A minibinder against a BsuPI domain protein

The binder covers a largely nonpolar surface made up of an exposed strand, the N-terminal helix and a short helical turn farther along the target's chain. The target is an intracellular proteinase inhibitor BsuPI domain-containing protein from unclassified Ignavibacteria. All structures and binding effects here are a model's predictions, plausible perhaps, but never measured.

Target sequence: MKSDIKYRIYLMIFFGMFGIILSSCNDINNNSDNNFIKENIYASFSITDTNSIEKSKFIQGEDFILKFQVKNESGKDLHYTYTYPIIVFAILNNDTVVASSTDYTAYIHPIETSIVHNNGKFFDEWKGPNTLGRIFENQKIILDVGFYRAKVYHGVFFDEYSVPPVNDIEFEIIN

Starting binder, 67 residues: SEEEFWEALTENTYIAMENGKDYYFTFEGVEYLLELVYDPDAPDGTDVFILIDVKTGEKLLKIFASM

A model of the two together, with the target as the first chain:
């Protein structure tokens, strides 16, 4: 059954996610300042319930939202080059990705440029693993009870400055 | 191969975008439908398709595509 077209499609979803991870080539330095991040550029990563309240425990099947923001208070417009997806959110169990914002999704998009204006922001969010499964009932990803880590990958880099690193978020699914 | 499927999907999705409507294609004997759908959350200038296996009716991927 390894040659089943469904298996081939799942591998393509998997490659798409890894392709984004590889293009986001700054993982080695994510938890420390670097010499390019000196000017009022702020990044944040959080997990909330559907009321935007930060939590570290969710009941199995409860919706949760992963959020990523870059706020530009640097005094100038910041230009960046991207393709879609700009942001990939992933949920890991013991360093294995068990769900991502790109599950059952493909992007066909040219490379483009954009701007985060001075005093503006870049913001993205993912409503957890039920987003794709609500279209196709048999493709829902309901996390088992246990401990998980949320991680964000992005291909946003400015010509002169790096986006500051953010920490992964530990959370628990309970009964 | 998977690489060949990705290339076929990309090429046929660009054709579907240019046509602006549902589009059928066949790859390795399997018939697929790219169903054009409206997604209010999609970025401007982005077409959204659902990839469907025509024989089974199974929805396989949601595709965000732009030129």
């Amino acid at each position: 059954m390894k040659s089943d077209i469904k298996y081939r499609i799942y591998l393509m979803i998997f490659f798409g996610m890894f392709g984004i991870i590889l293009s986001s080539c700054n993982d080695i330095n994510n938890n420390s300042d670097n010499n390019f991040i000196k000017e009022n550029i702020y990044a944040s990563f959080s997990i909330t319930d559907t009321n935007s309240i930060e939590k570290s425990k969710f009941i199995q099947g409860e919706d949760f939202i992963l959020k990523f923001q870059v706020k530009n208070e640097s005094g100038k417009d910041l230009h960046y080059t991207y393709t879609y997806p700009i942001i990939v959110f992933a949920i890991l169990n013991n360093d294995t990705v068990v769900a991502s914002s790109t599950d059952y999704t493909a992007y066909i998009h040219p490379i483009e440029t954009s701007i985060v204006h001075n005093n503006g922001k870049f913001f993205d969010e993912w409503k957890g693993p039920n987003t794709l499964g609500r279209i196709f009932e048999n493709q829902k990803i309901i996390l088992d009870v246990g401990f998980y880590r949320a991680k964000v990958y992005h291909g946003v880099f400015f010509d002169e400055y790096s986006v500051p690193p953010v920490n992964d978020i530990e959370f628990e699914i309970i009964n | 191969s998977e690489e060949e499927f990705w290339e076929a999907l990309t090429e046929n999705t660009y054709i579907a975008m240019e046509n602006g409507k549902d589009y059928y294609f066949t790859f390795e004997g399997v018939e697929y439908l790219l169903e054009l759908v409206y997604d209010p959350d999609a970025p401007d200038g982005t077409d959204v398709f659902i990839l469907i296996d025509v024989k089974t009716g199974e929805k396989l991927l949601k595709i965000f595509a732009s030129m």

The binder's fourth strand pairs with the target's backbone from Tyr104 to Ile108, while its first helix meets target Ile9, Met12 and Ile108. Every change is made in the binder and judged against the working design, the best so far, which begins as this sequence.

1. The first design combines p.Leu61Ala and p.Ile63Thr in the fourth strand, where Leu61 rests on target Ile9, Tyr104 and Thr105, and Ile63 on target Ile108. The pair is computed to be unfavorable and is dropped. No reliable bound arrangement emerges. Both changes remove nonpolar surface, which probably weakens the packing beside the paired strands.

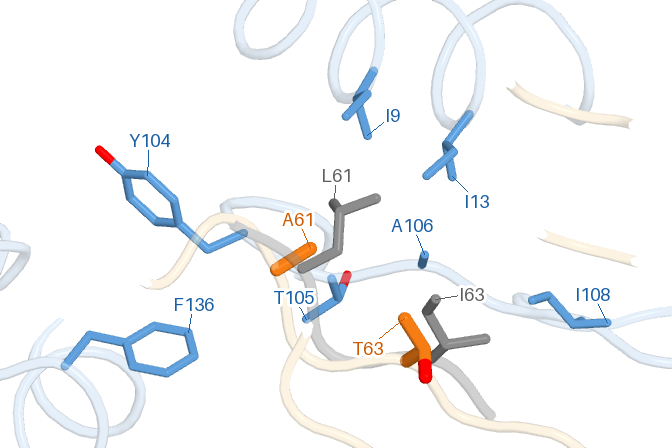
The p.Leu61Ala and p.Ile63Thr sites near target Ile9, Tyr104, Thr105 and Ile108, with old side chains gray, new ones orange and target residues blue. Here and below, any dashes link polar atoms that lie close in one sampled model; a bond that most other predictions lack is treated as absent in the text.

2. In the first helix, p.Glu2Ala and p.Trp6Ala shorten two side chains that lie against target Met12. The result is computed to be strongly unfavorable, and neither is kept. The model cannot place this binder with confidence. Losing the broad tryptophan ring is a plausible cause, though the two effects cannot be separated.

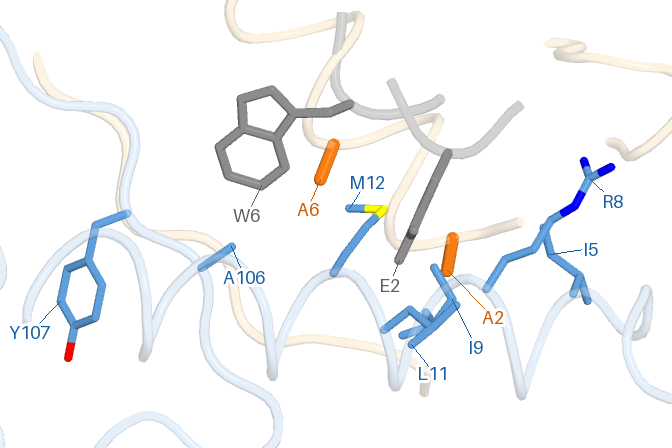
The p.Glu2Ala and p.Trp6Ala sites near target Arg8, Ile9 and Met12, overlaid on the earlier pose.

3. Next come p.Leu9Phe, at a helix residue grazing target Ile108, and p.Lys59Ala, at a fourth-strand residue touching target Phe136. Together they are computed to be neutral, so the working design stands. Phe9 reaches target Ala106 and Ile108, and Ala59 still meets Phe136, but binder Glu2 leaves target Met12. Gains and losses may cancel.

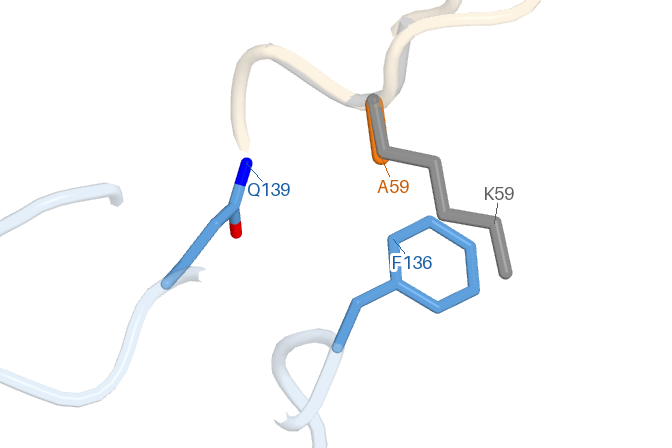
The p.Lys59Ala site beside target Phe136 and Gln139.

4. The changes p.Tyr32Phe and p.Glu58Tyr affect a second-strand contact with target Ile5 and a fourth-strand salt bridge to target Lys6. Predicted binding hardly moves, and both are set aside. Neither new ring holds a steady contact. Binder Lys59 gains target Ile135, while binder Trp6 and Ile50 lose target Met12 and Phe136, respectively. The salt bridge appears dispensable.

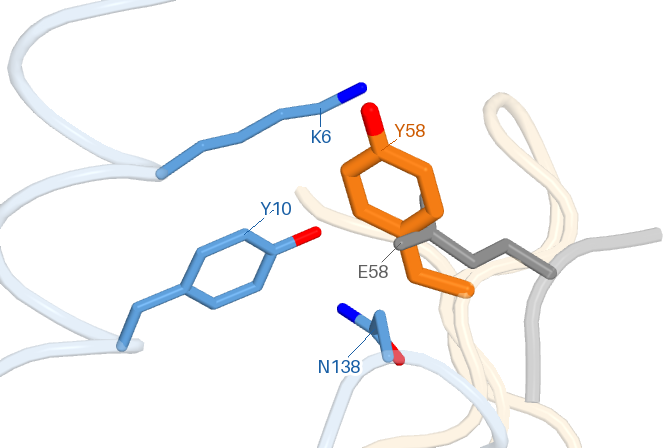
The p.Glu58Tyr site near target Lys6, Tyr10 and Asn138.

5. Here p.Phe5Tyr and p.Phe27Tyr each add a hydroxyl. Helical Phe5 leans on target Ile9, whereas Phe27, in the first strand, has no lasting target partner. The computed effect is negligible, and the phenylalanines stay. Neither tyrosine engages the target consistently, suggesting that the Phe5 contact contributes little.

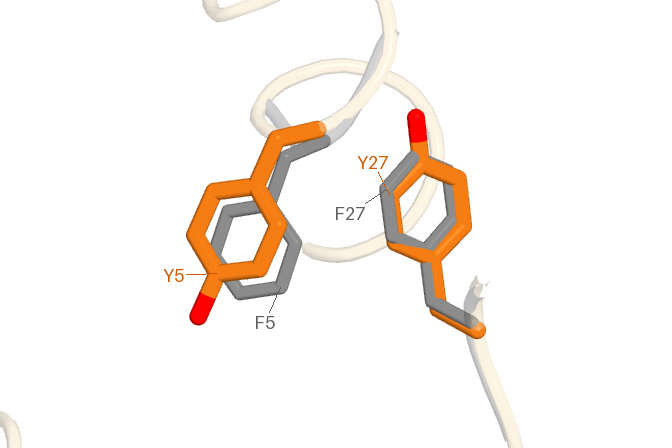
The p.Phe5Tyr and p.Phe27Tyr sites, with no target residue near enough to draw.

6. This design pairs p.Ile50Met, where the third strand touches target Phe136, with p.Glu58Asp, at the bridge to target Lys6. It is computed to be neutral and is not adopted. Met50 spans target Ile135 and Phe136, and binder Asp41 gains a salt bridge to target Lys127. Asp58 loses its bridge, perhaps for lack of reach, which may offset those gains.

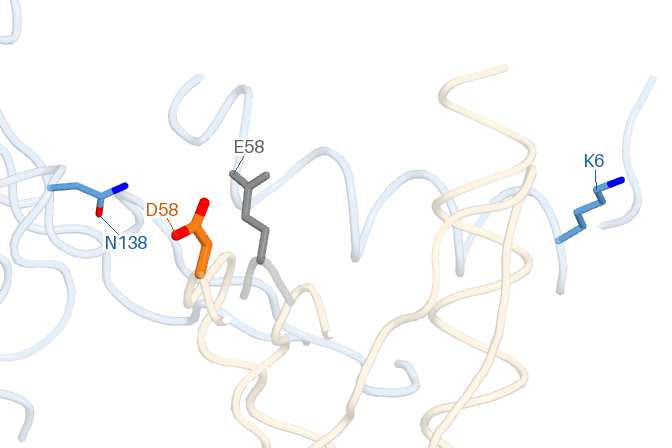
The p.Glu58Asp site near target Lys6 and Asn138.

7. At the binder's tail, p.Ser66Gln replaces a residue hydrogen-bonded to target Ile108 and His109, and p.Met67Leu replaces one brushing target Pro110. The prediction is essentially unchanged, as is the working design. Gln66 and Leu67 reproduce the old contacts, plausibly because the bond to Ile108 uses only backbone atoms and position 67 is peripheral.

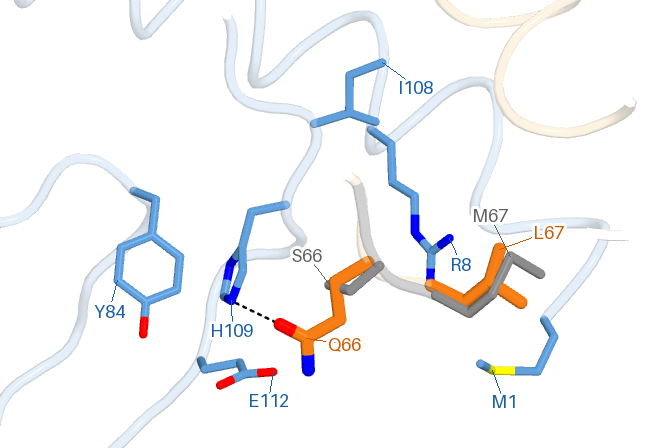
The p.Ser66Gln and p.Met67Leu sites near target Ile108, His109 and Glu112.

8. Back in the fourth strand, p.Lys59Met alters the contact with target Phe136, and p.Ala65Glu alters a faint one with target Ile108. This combination is computed to be highly unfavorable and is discarded. No dependable complex is predicted. Since position 59 tolerates alanine, suspicion falls on placing a larger, charged side chain beside nonpolar Ile108, though neither change is tested alone.

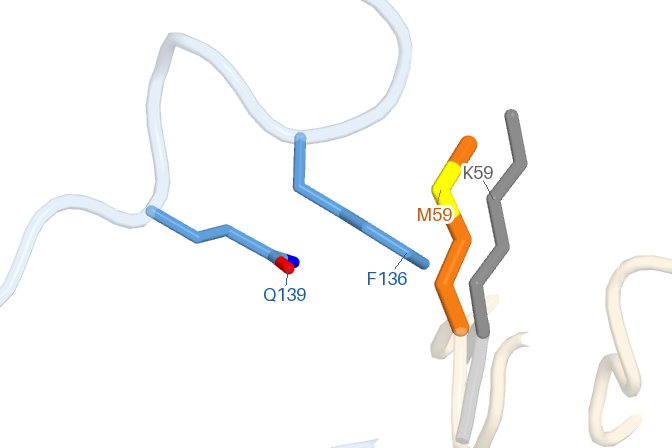
The p.Lys59Met site beside target Phe136 and Gln139.

9. With p.Glu2Ile and p.Thr13Val, nonpolar side chains replace helix residues touching target Met12 and Ile108, respectively. The outcome is computed to be neutral, and neither carries forward. Each new residue keeps its predecessor's partner, so extra hydrophobicity seems to add little here.

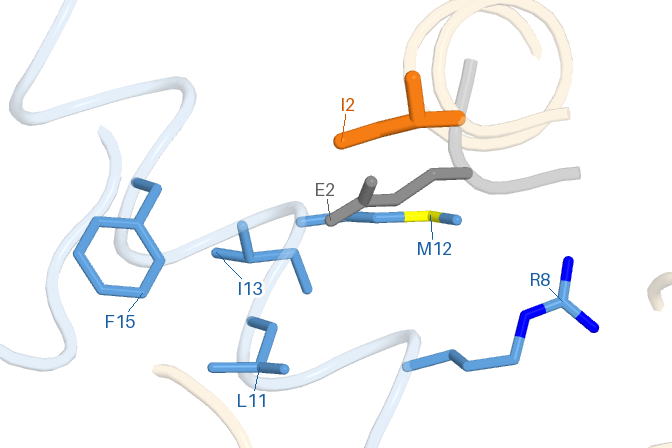
The p.Glu2Ile site near target Arg8, Leu11 and Met12.

10. The changes p.Phe27Tyr and p.Glu28Leu fall in the first strand and the following loop, where neither residue steadily meets the target. Computed binding stays level, and the working design is retained. The replacements also find no stable partner, which probably explains the indifference.

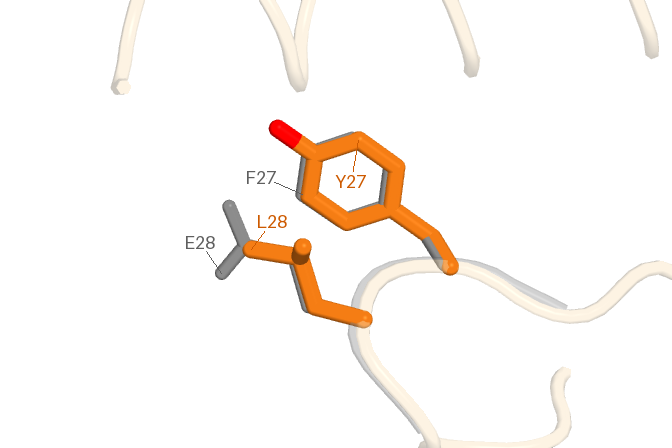
The p.Phe27Tyr and p.Glu28Leu sites, with no target residue within drawing range.

11. Two fourth-strand neighbors, one bridging to target Lys6 and one touching target Phe136, receive p.Glu58Met and p.Lys59Ser. The pair is computed to make little difference and is left behind. Met58 only skims target Asn138. Ser59 keeps Phe136 and gains a backbone hydrogen bond with target Gln139. Neither charge seems essential.

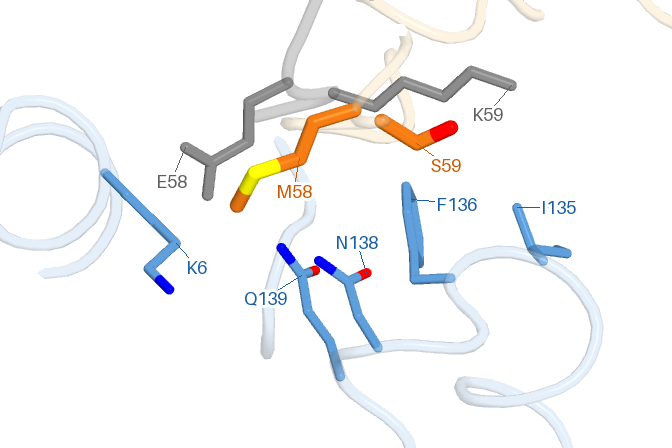
The p.Glu58Met and p.Lys59Ser sites near target Lys6, Phe136, Asn138 and Gln139.

12. Now p.Phe27Leu, away from steady target contact, accompanies p.Pro43Gly, at a loop residue resting on target Tyr84. The design is computed to be neutral and is passed over. Neither replacement holds a contact, and binder Phe5 slips off target Ile9. The proline's packing thus looks minor.

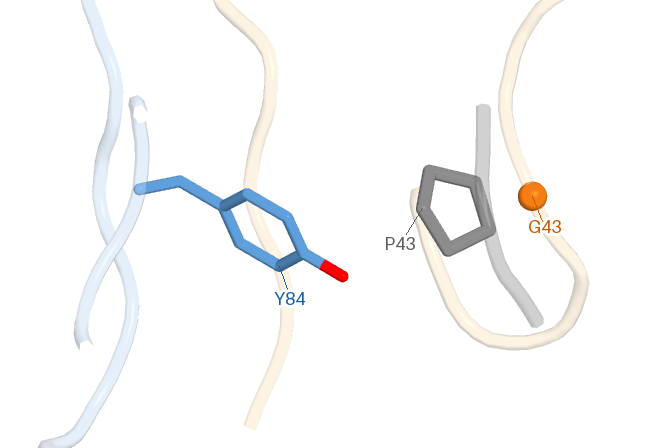
The p.Pro43Gly site beside target Tyr84.

13. The fourth strand receives p.Leu61Ile and p.Phe64Thr. Leu61 touches target Ile9, Tyr104 and Thr105, while Phe64 lies on target Thr105 and Tyr107 and makes backbone bonds with target Ala106 and Ile108. The pair is computed to be strongly favorable and becomes the working design. Ile61 retains only Tyr104. Thr64 gives up the ring's packing, keeps the backbone bonds and adds hydrogen bonds to target His109. Binder Asp41, Ile50 and Ala65 gain target Lys127, Ile135 and Ile108, respectively, while binder Glu2 loses target Met12. Both new residues are beta-branched, a shape that suits strands, so steadier pairing may join the new bonds in explaining the gain. Neither change can be credited alone.

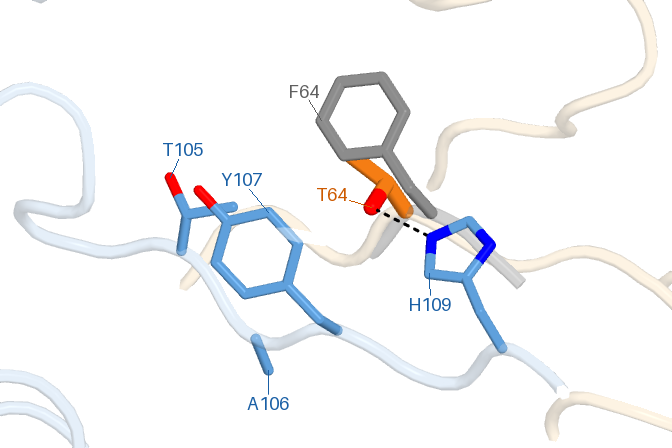
The p.Phe64Thr site beside target Thr105, Ala106, Tyr107 and His109.

14. On this background, p.Trp6Ala removes a helix ring now touching target Ala106, and p.Thr64Pro replaces the strand residue bonded to target Ala106, Ile108 and His109. The effect is computed to be very unfavorable, so both are rejected. The binder shifts, trading contacts with target Tyr84 and Phe136 for others, including target Thr131. Ala6 has no steady partner. Pro64 packs against target Thr105 and Tyr107 and keeps a backbone bond to His109, but loses the strand pairing. Proline lacks an amide hydrogen to donate, a likely cause, although the missing tryptophan may also matter.

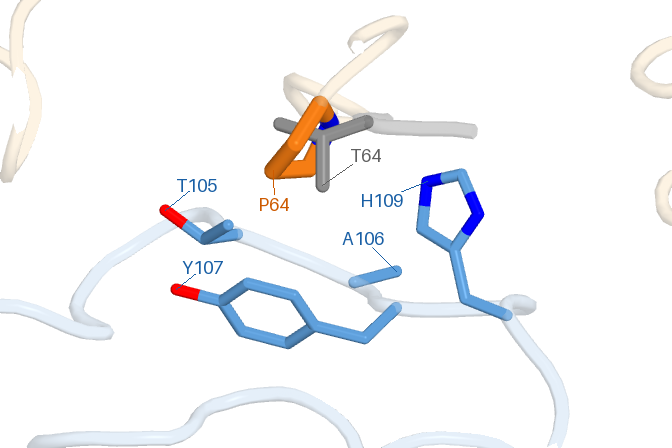
The p.Thr64Pro site beside target Thr105, Ala106, Tyr107 and His109.

15. The helix changes p.Glu2Val and p.Asn19Gln replace residues with no steady target contact in the working design. They are computed to be favorable, and both carry forward. Val2 nestles against target Arg8 and Met12, while Gln19 finds no lasting partner. Binder Trp6 gains target Ile108, and binder Asp41 packs against target Lys127. Valine may anchor the helix tip, but it is not tested alone, and the similar isoleucine brought no gain in design 9, on a different background.

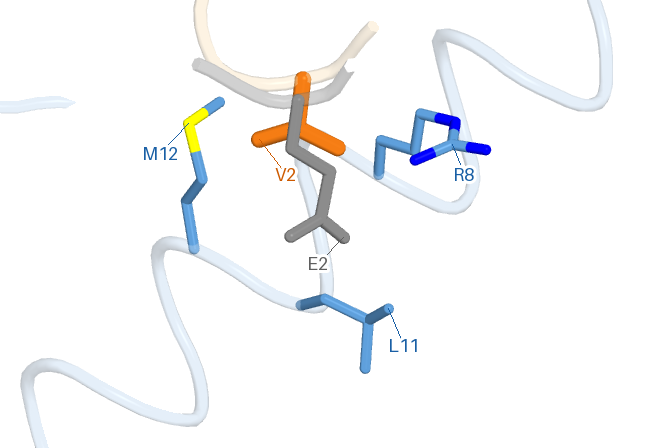
The p.Glu2Val site near target Arg8, Leu11 and Met12.

16. In the second and third strands, p.Val30Asn and p.Asp53Tyr replace residues that just brush target Met1 and Lys2, respectively. This design is computed to be markedly unfavorable and is not kept. Its placement on the target is uncertain. Such faint contacts do not explain the loss, and disruption of the binder's own sheet is one possibility.

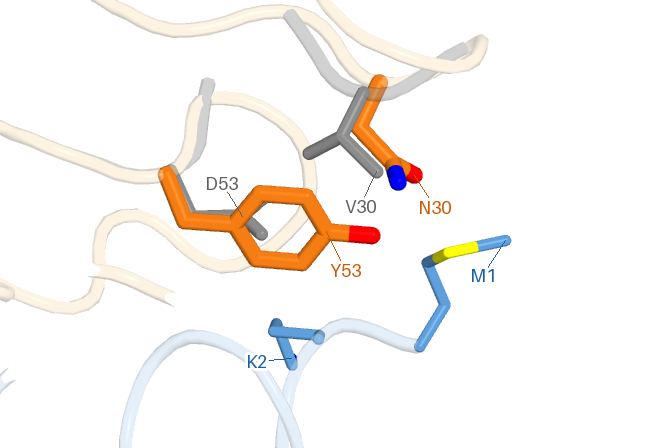
The p.Val30Asn and p.Asp53Tyr sites near target Met1 and Lys2, overlaid on the earlier pose.

The best design overall is design 15, carrying p.Glu2Val, p.Asn19Gln, p.Leu61Ile and p.Phe64Thr. It is computed to be far more favorable than the start, with a confidently predicted interface.

Final binder: SVEEFWEALTENTYIAMEQGKDYYFTFEGVEYLLELVYDPDAPDGTDVFILIDVKTGEKLIKITASM

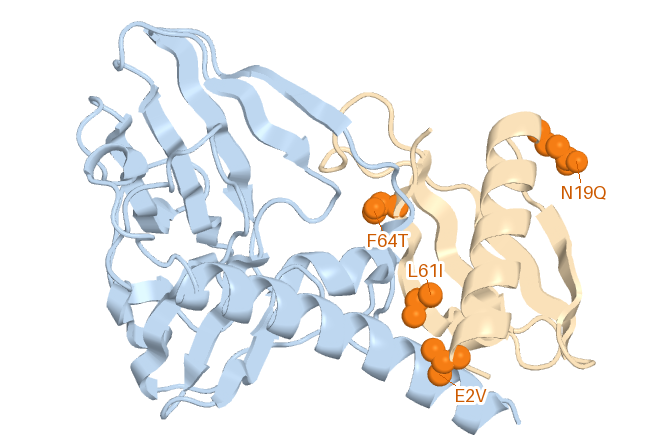
The final complex, with the target pale blue, the binder pale orange and side chains that differ from the start as orange spheres.

The predictions favor a binder whose positions 62, 64 and 66 make backbone bonds along target Tyr104, Ala106 and Ile108. They favor beta-branched residues at 61 and 64 together, with isoleucine against target Ile9 and Tyr104 and threonine bonding to target His109. Target Ile108 is the packing center, surrounded by binder Trp6, Thr10, Thr13, Tyr14, Ile63 and Ala65, and appears to want uncharged, largely nonpolar neighbors. Valine at 2 and a large ring at 6 cover target Met12, and a nonpolar residue at 50 suits target Ile135 and Phe136. Binder positions 27, 28, 43, 58 and 67 look permissive.

On evidence from paired changes, the predictions argue against proline at 64, glutamate at 65, alanine at 6, trimming 61 and 63 together, and combining asparagine at 30 with tyrosine at 53.